# A minibinder on the strand edge of an archaeal UspA domain

The binder covered a strand edge of an archaeal UspA domain-containing protein, along with the loop leading into that strand and a largely hydrophobic patch beside it. The binder's second strand paired with the edge, and its second helix lay across the patch. All structures and binding outcomes here came from computation, not measurement.

Target sequence: MEKSAFPNTLLIPTAGTLPAKERGQYLVEIARRLRARIYAVHVVEEGASPLKVADGEEALEVIKEYAEKAGIPVETYTLKGDIIKNLVEFAREKDVDLILVGSSEGRIIADWIRKDLVKTSPIPVAIVPYDFSLLL

Starting binder: MTEEERRIAEAKASARRQAEALLRSDAKTVLLEIDVGGGTLTVGKKIISKETIIRNLEYAEALITAILGPNL

Predicted complex (target, then binder):
């Protein structure tokens, strides 16, 4: 398999429908410009309510629709358990190059990623700026 | 050089300086924080080797181009 200086297999985790609608199109456009494929993932924590589960599945469909409209290969997955462990294990299983995360509420999400995901991730994790208006 | 090309070059230069500092350090985590003109692009991972830092920089540069580059 060709090892590129460009990431070509992206993991986009989503917490729910609101982040997917706010940031999903930008994340998909970045993937399109990288000529990458997308794995969109929602992790259901233990004890999550049926409404939370349904919200996560709707979020995946939102990202899938954006990716399909952009002509990008996409697969969606719902995983269960610890968020960090599942993302790292999924990234290994699917040979993911980059975990791409949007910031939707300032720096609180970024601090969590710096403290937990980055310290354990064997692959790069990128946080796209919160107020990133597309340069169209 | 266009303004777009200038912004890309400046962002990449910032990322490279940060990576060079990490190569000389005992850091356990690479964390590049790059100003992209509307906020900060952050790219990071666990450091396993010096190759880890270089790969993280390469991906940051690709992201800088994707974010700041022309829509074409």
């Amino acid at each position: 398999m060709e090892k590129s200086a460009f990431p070509n297999t992206l993991l986009i985790p989503t917490a729910g429908t609101l982040p997917a609608k706010e940031r999903g199109q930008y994340l998909v456009e970045i993937a399109r410009r990288l000529r990458a494929r997308i794995y969109a993932v929602h992790v259901v924590e233990e004890g999550a309510s049926p409404l939370k589960v349904a919200d996560g599945e709707e979020a995946l469909e939102v990202i899938k629709e954006y990716a399909e409209k952009a002509g990008i290969p996409v697969e969606t997955y719902t995983l269960k358990g610890d968020i960090i462990k599942n993302l790292v294990e999924f990234a290994r299983e699917k040979d993911v190059d980059l975990i791409l995360v949007g910031s939707s509420e300032g720096r609180i999400i970024a601090d969590w990623i710096r403290k937990d995901l980055v310290k354990t991730s064997p692959i790069p994790v990128a946080i796209v700026p919160y107020d990133f208006s597309l340069l169209l | 050089m266009t303004e777009e090309e200038r912004r890309i070059a400046e962002a990449k230069a910032s990322a490279r300086r940060q990576a060079e500092a990490l190569l000389r350090s005992d850091a356990k985590t690479v964390l590049l924080e790059i100003d992209v003109g509307g906020g900060t692009l952050t790219v990071g991972k666990k450091i396993i080797s010096k190759e880890t830092i270089i790969r993280n920089l390469e991906y940051a540069e690709a992201l800088i181009t994707a974010i700041l580059g022309p829509n074409l």

Each variant was compared with its parent, the best design up to that point.

## The tail and the helix face

N71->Q lengthened a residue in the binder's tail that only grazed target E29, R32, R33 and L136. Predicted affinity stayed about level. Q71 brushed R33 and L136, apparently too loosely to matter.

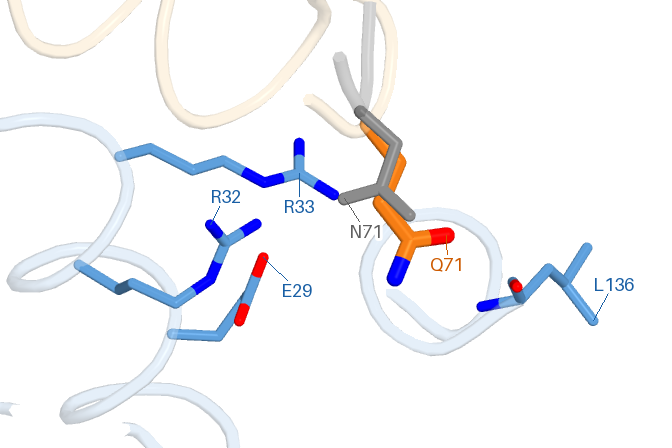
N71->Q, with the old side chain in gray, the new one in orange, and target E29, R32, R33 and L136 in blue. In every panel, a dashed line is a polar contact in that particular model; a bond that most other predictions lack is treated as absent in the text.

N71->D put a negative charge on the same loosely held residue. This variant ranked alongside the parent. D71 formed a salt bridge with target R32 but also sat near the like-charged E29, so attraction and repulsion may have cancelled. Elsewhere, binder R55 came against target K3.

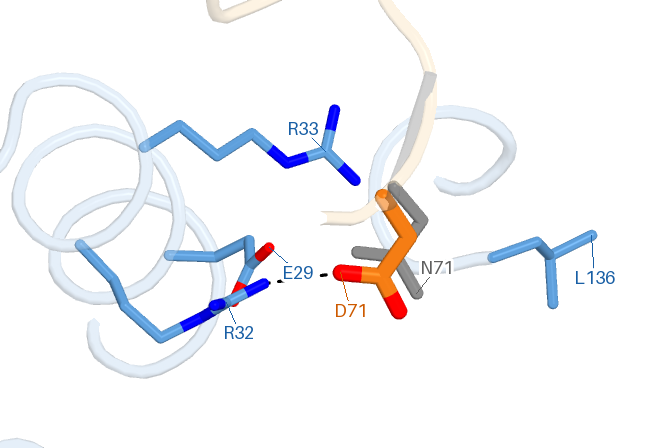
N71->D beside target E29, R32, R33 and L136.

Y59->H changed a tyrosine on the second helix that rested against target A5, F6, P7, D97 and P124. The change was predicted to impair binding. H59 kept P7, D97 and P124 and hydrogen-bonded to the D97 backbone, but lost A5 and F6. A smaller, more polar ring probably suited this greasy surface less well.

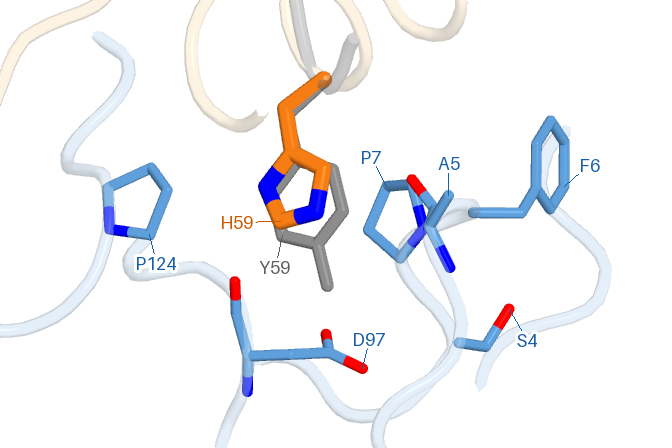
Y59->H with target S4, A5, F6, P7, D97 and P124.

## The paired strand and the surrounding surface

G44->E added a side chain where the binder's second strand made a backbone hydrogen bond with target V125. Little change in binding was predicted. E44 kept that bond, leaned on target V118 and formed a salt bridge with R114. However, binder K45 no longer packed against target P122, and binder K46 lost its backbone bonds to V118 and S121, so gains and losses plausibly balanced.

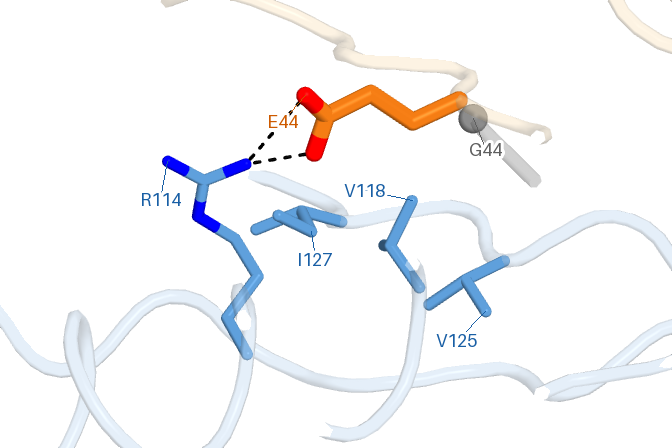
G44->E with target R114, V118, V125 and I127.

N71->T placed a branched polar residue in the tail, where asparagine had skimmed target E29, R32, R33 and L136. The ranking hardly moved. T71 retained only a light touch on R33, again suggesting that this position contributed little.

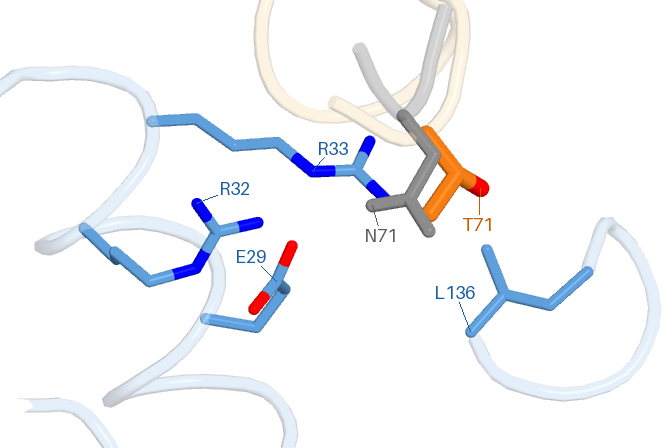
N71->T near target E29, R32, R33 and L136.

K46->R swapped a strand lysine whose backbone was hydrogen-bonded to the backbones of target V118 and S121. The variant was expected to bind about as well as the parent. R46 bonded to the backbone of target T120 instead, perhaps a fair trade with the charge preserved.

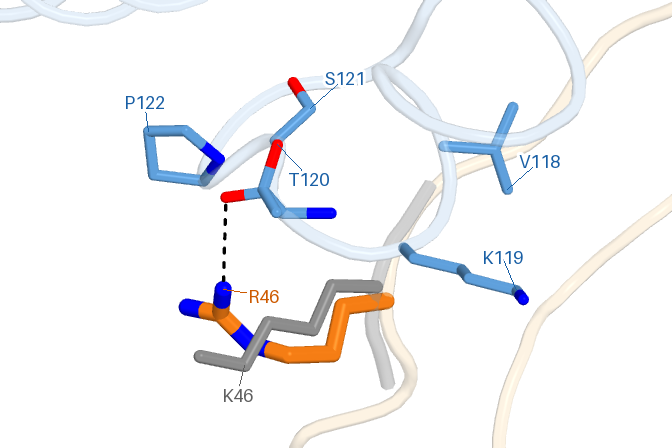
K46->R with target V118, K119, T120, S121 and P122.

A66->Y enlarged a helix residue that sat against target L34 and hydrogen-bonded to R33 through its backbone. Predicted affinity decreased. Y66 touched F6, R33 and L34, but the hydrogen bond was gone. The ring may have been too bulky for the helix to seat as before.

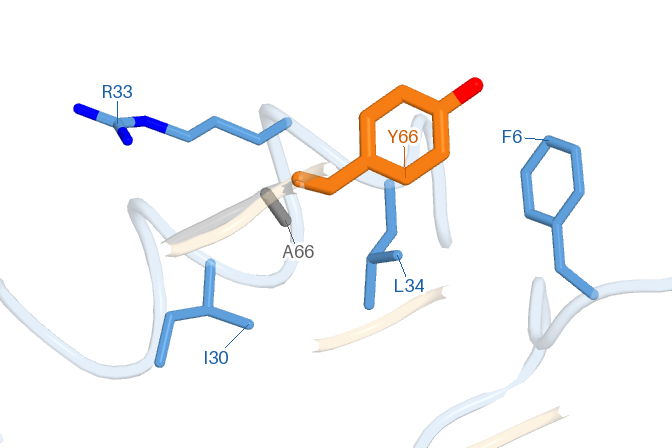
A66->Y with target F6, I30, R33 and L34.

E58->D shortened an acidic helix residue in glancing contact with target A5. Predicted binding was essentially unchanged. D58 met A5 just as lightly, so side-chain length seemed unimportant at this rim.

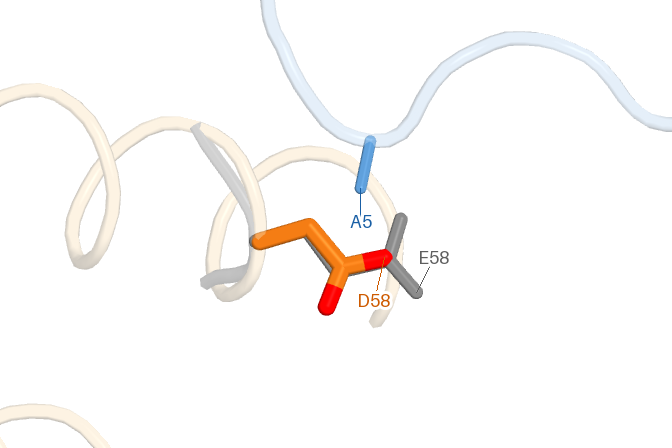
E58->D next to target A5.

L41->R replaced a leucine on the second strand that made only faint contact with target A126, I127 and P129. The variant ranked far lower. No reliable bound arrangement emerged, so contacts could not explain the drop. One possibility was that the leucine supported the binder's own fold or strand position, a job poorly suited to a long, charged side chain.

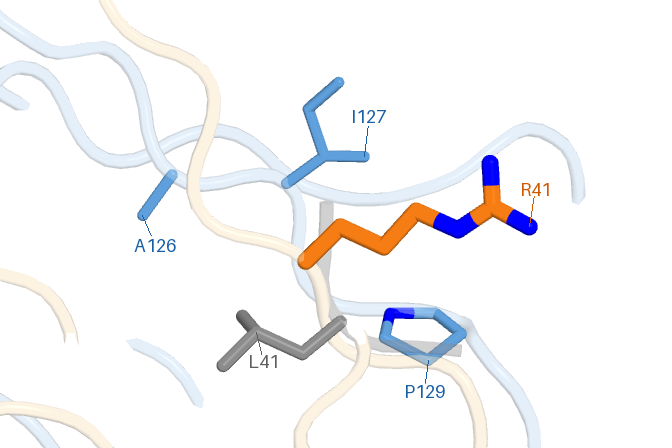
L41->R with target A126, I127 and P129.

G44->D put a short acid in place of the glycine paired with target V125. The result was expected to be a weaker binder. Like E44, D44 kept the V125 bond and touched V118, while binder K45 and K46 suffered the same losses. It formed no salt bridge with target R114, however, which likely left those losses uncompensated.

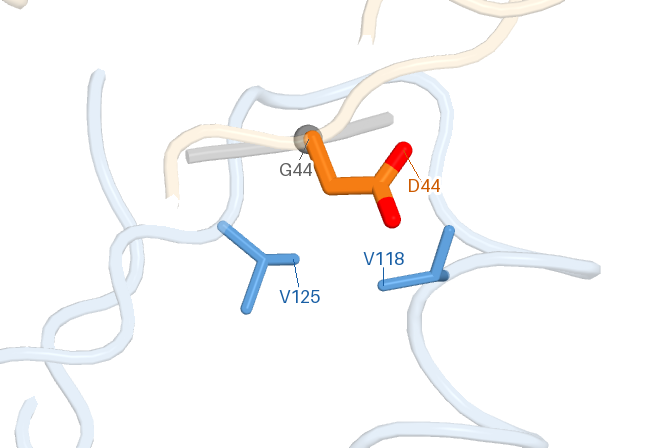
G44->D with target V118 and V125.

## The alanines of the second helix

A62->I added bulk to a binder residue lying against target F6. Predicted affinity was comparable to the parent's. I62 reached P7 as well as F6, but binder A66 lost contact with target L34, possibly offsetting the gain.

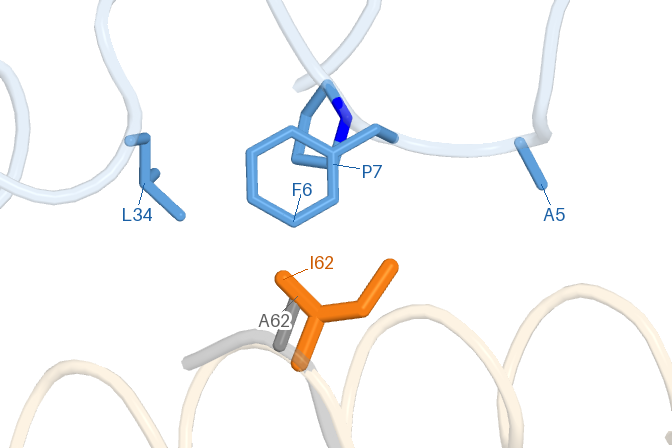
A62->I with target A5, F6, P7 and L34.

A66->G removed the methyl group that touched target L34, at the residue whose backbone bonded to R33. This variant ranked lower. G66 kept the hydrogen bond but lost L34, and glycine may also have loosened the helix. No change had yet been kept, so the starting binder remained the parent.

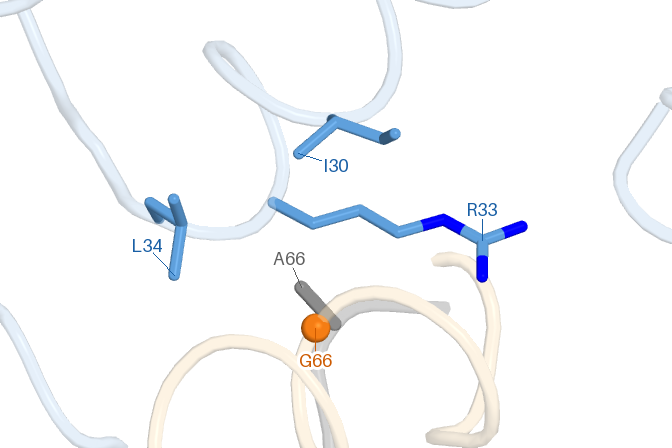
A66->G with target I30, R33 and L34.

## The target loop around P122

I48->E put an acid in a binder loop where isoleucine had no consistent contact with the target. The change was predicted to improve binding and was carried forward. E48 only brushed target P122, which did not explain the gain. A later model showed it in a salt bridge with target R92, so charge attraction may have contributed.

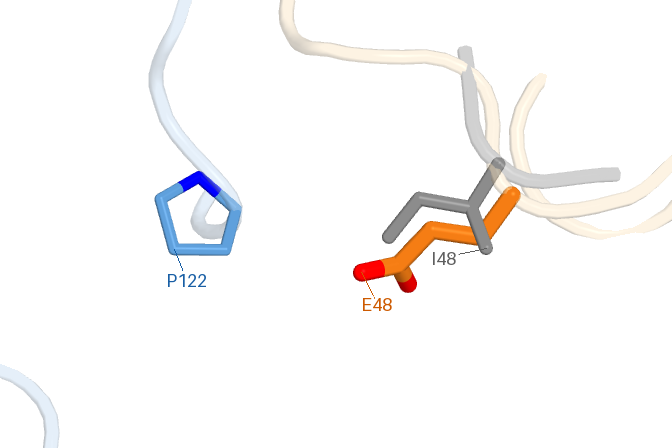
I48->E near target P122.

K45->S, made on the E48 parent, shortened a strand lysine that lay along target P122, I123 and P124 and hydrogen-bonded to the P122 backbone. Predicted affinity increased, and this variant became the parent. S45 made only light contact with V118 and the stretch from S121 to P124, but binder K46 now met target T120 and binder N56 met target P124. Removing the long side chain may have let its neighbors settle closer.

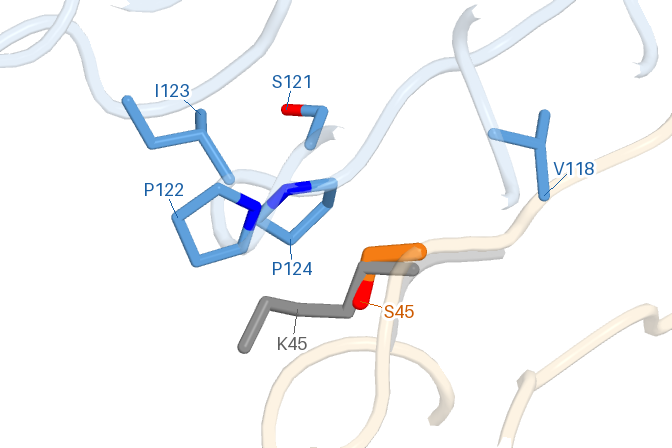
K45->S with target V118, S121, P122, I123 and P124.

## The hydrophobic patch around target L98

L63->Y introduced a larger, aromatic residue where the binder's leucine touched target L98. The change was predicted to impair binding. Y63 reached target I30, L100, A126 and V128 and hydrogen-bonded to the backbones of I127 and V128, while binder S45 gained packing against P122. Yet binder T29 lost target V118, and binder Y59 lost L98. The ring may have won its contacts by pushing the rest of the binder out of position.

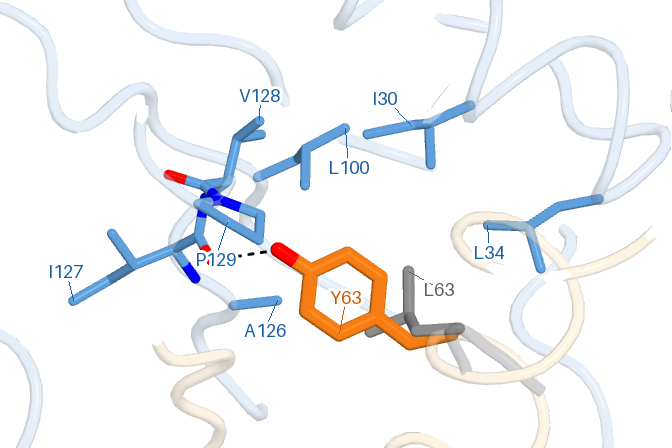
L63->Y with target I30, L34, L100, A126, I127, V128 and P129.

Y59->M substituted a flexible nonpolar chain for the ring that, in this parent, covered target A5, F6, P7, D97, L98 and P124. The variant ranked about level with the parent. M59 held P7, L98 and P124, and binder S45 closed on P122. Binder R55 formed a salt bridge with target D97 but also approached the like-charged K3. Methionine gave up A5 and F6 just as histidine had on the earlier parent, so histidine's polarity may have mattered more than those lost contacts.

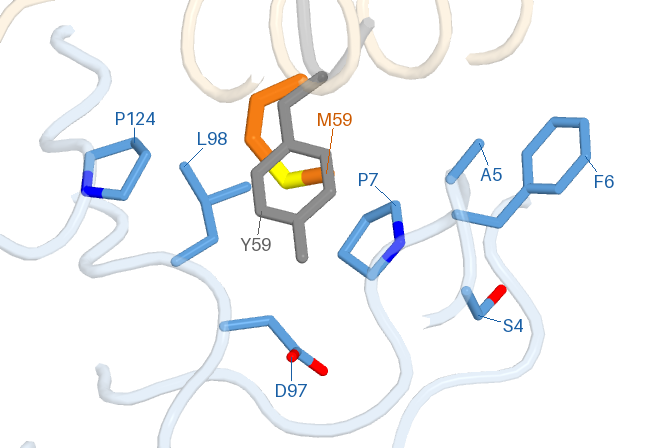
Y59->M with target S4, A5, F6, P7, D97, L98 and P124.

Y59->F removed only the hydroxyl from the ring covering that same patch. No appreciable shift in affinity was predicted. F59 kept all of the tyrosine's packing partners, suggesting that the hydroxyl was dispensable. In the binder's tail, N71 gained a hydrogen bond to target R33, and the L72 backbone gained one to R32.

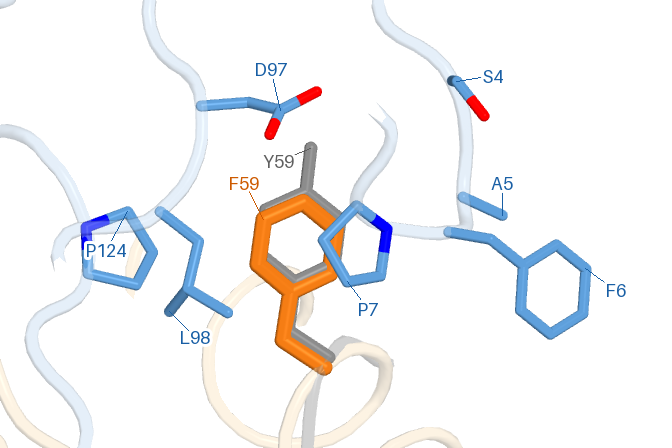
Y59->F with target S4, A5, F6, P7, D97, L98 and P124.

## The whole interface

The best design carried I48->E/K45->S and ranked far higher than the start, with a confidently predicted interface.

Final binder: MTEEERRIAEAKASARRQAEALLRSDAKTVLLEIDVGGGTLTVGSKIESKETIIRNLEYAEALITAILGPNL

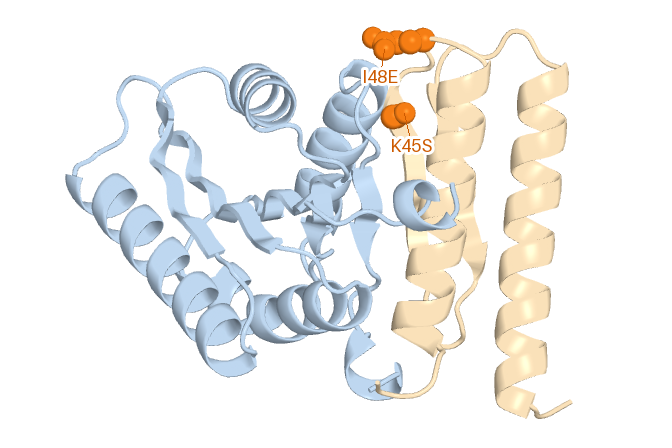
The final complex, with the target in pale blue, the binder in pale orange and the side chains changed by I48->E/K45->S as orange spheres.

The predictions favored a binder that paired backbone to backbone with the target, through binder T42, G44 and K46 against target I127, V125 and V118/S121, respectively. Along that strand they favored leucine at 41, which touched target V128 in the final model, and a small serine at 45, followed by a loop glutamate at 48 within reach of target R92. Position 44 accepted glycine or a glutamate long enough to reach target R114.

On the helix, the predictions favored a sizeable hydrophobic residue at 59 (tyrosine, phenylalanine or methionine), leucine at 63 against target L98, and alanine at 66 against target L34. Binder positions 46, 58, 62 and 71 tolerated the changes tried. The choices to avoid were arginine at 41 above all, then aspartate at 44, histidine at 59, tyrosine at 63 or 66, and glycine at 66. Overall, the models appeared to favor side chains that let strand and helix sit flush together over those that simply touched more of the target.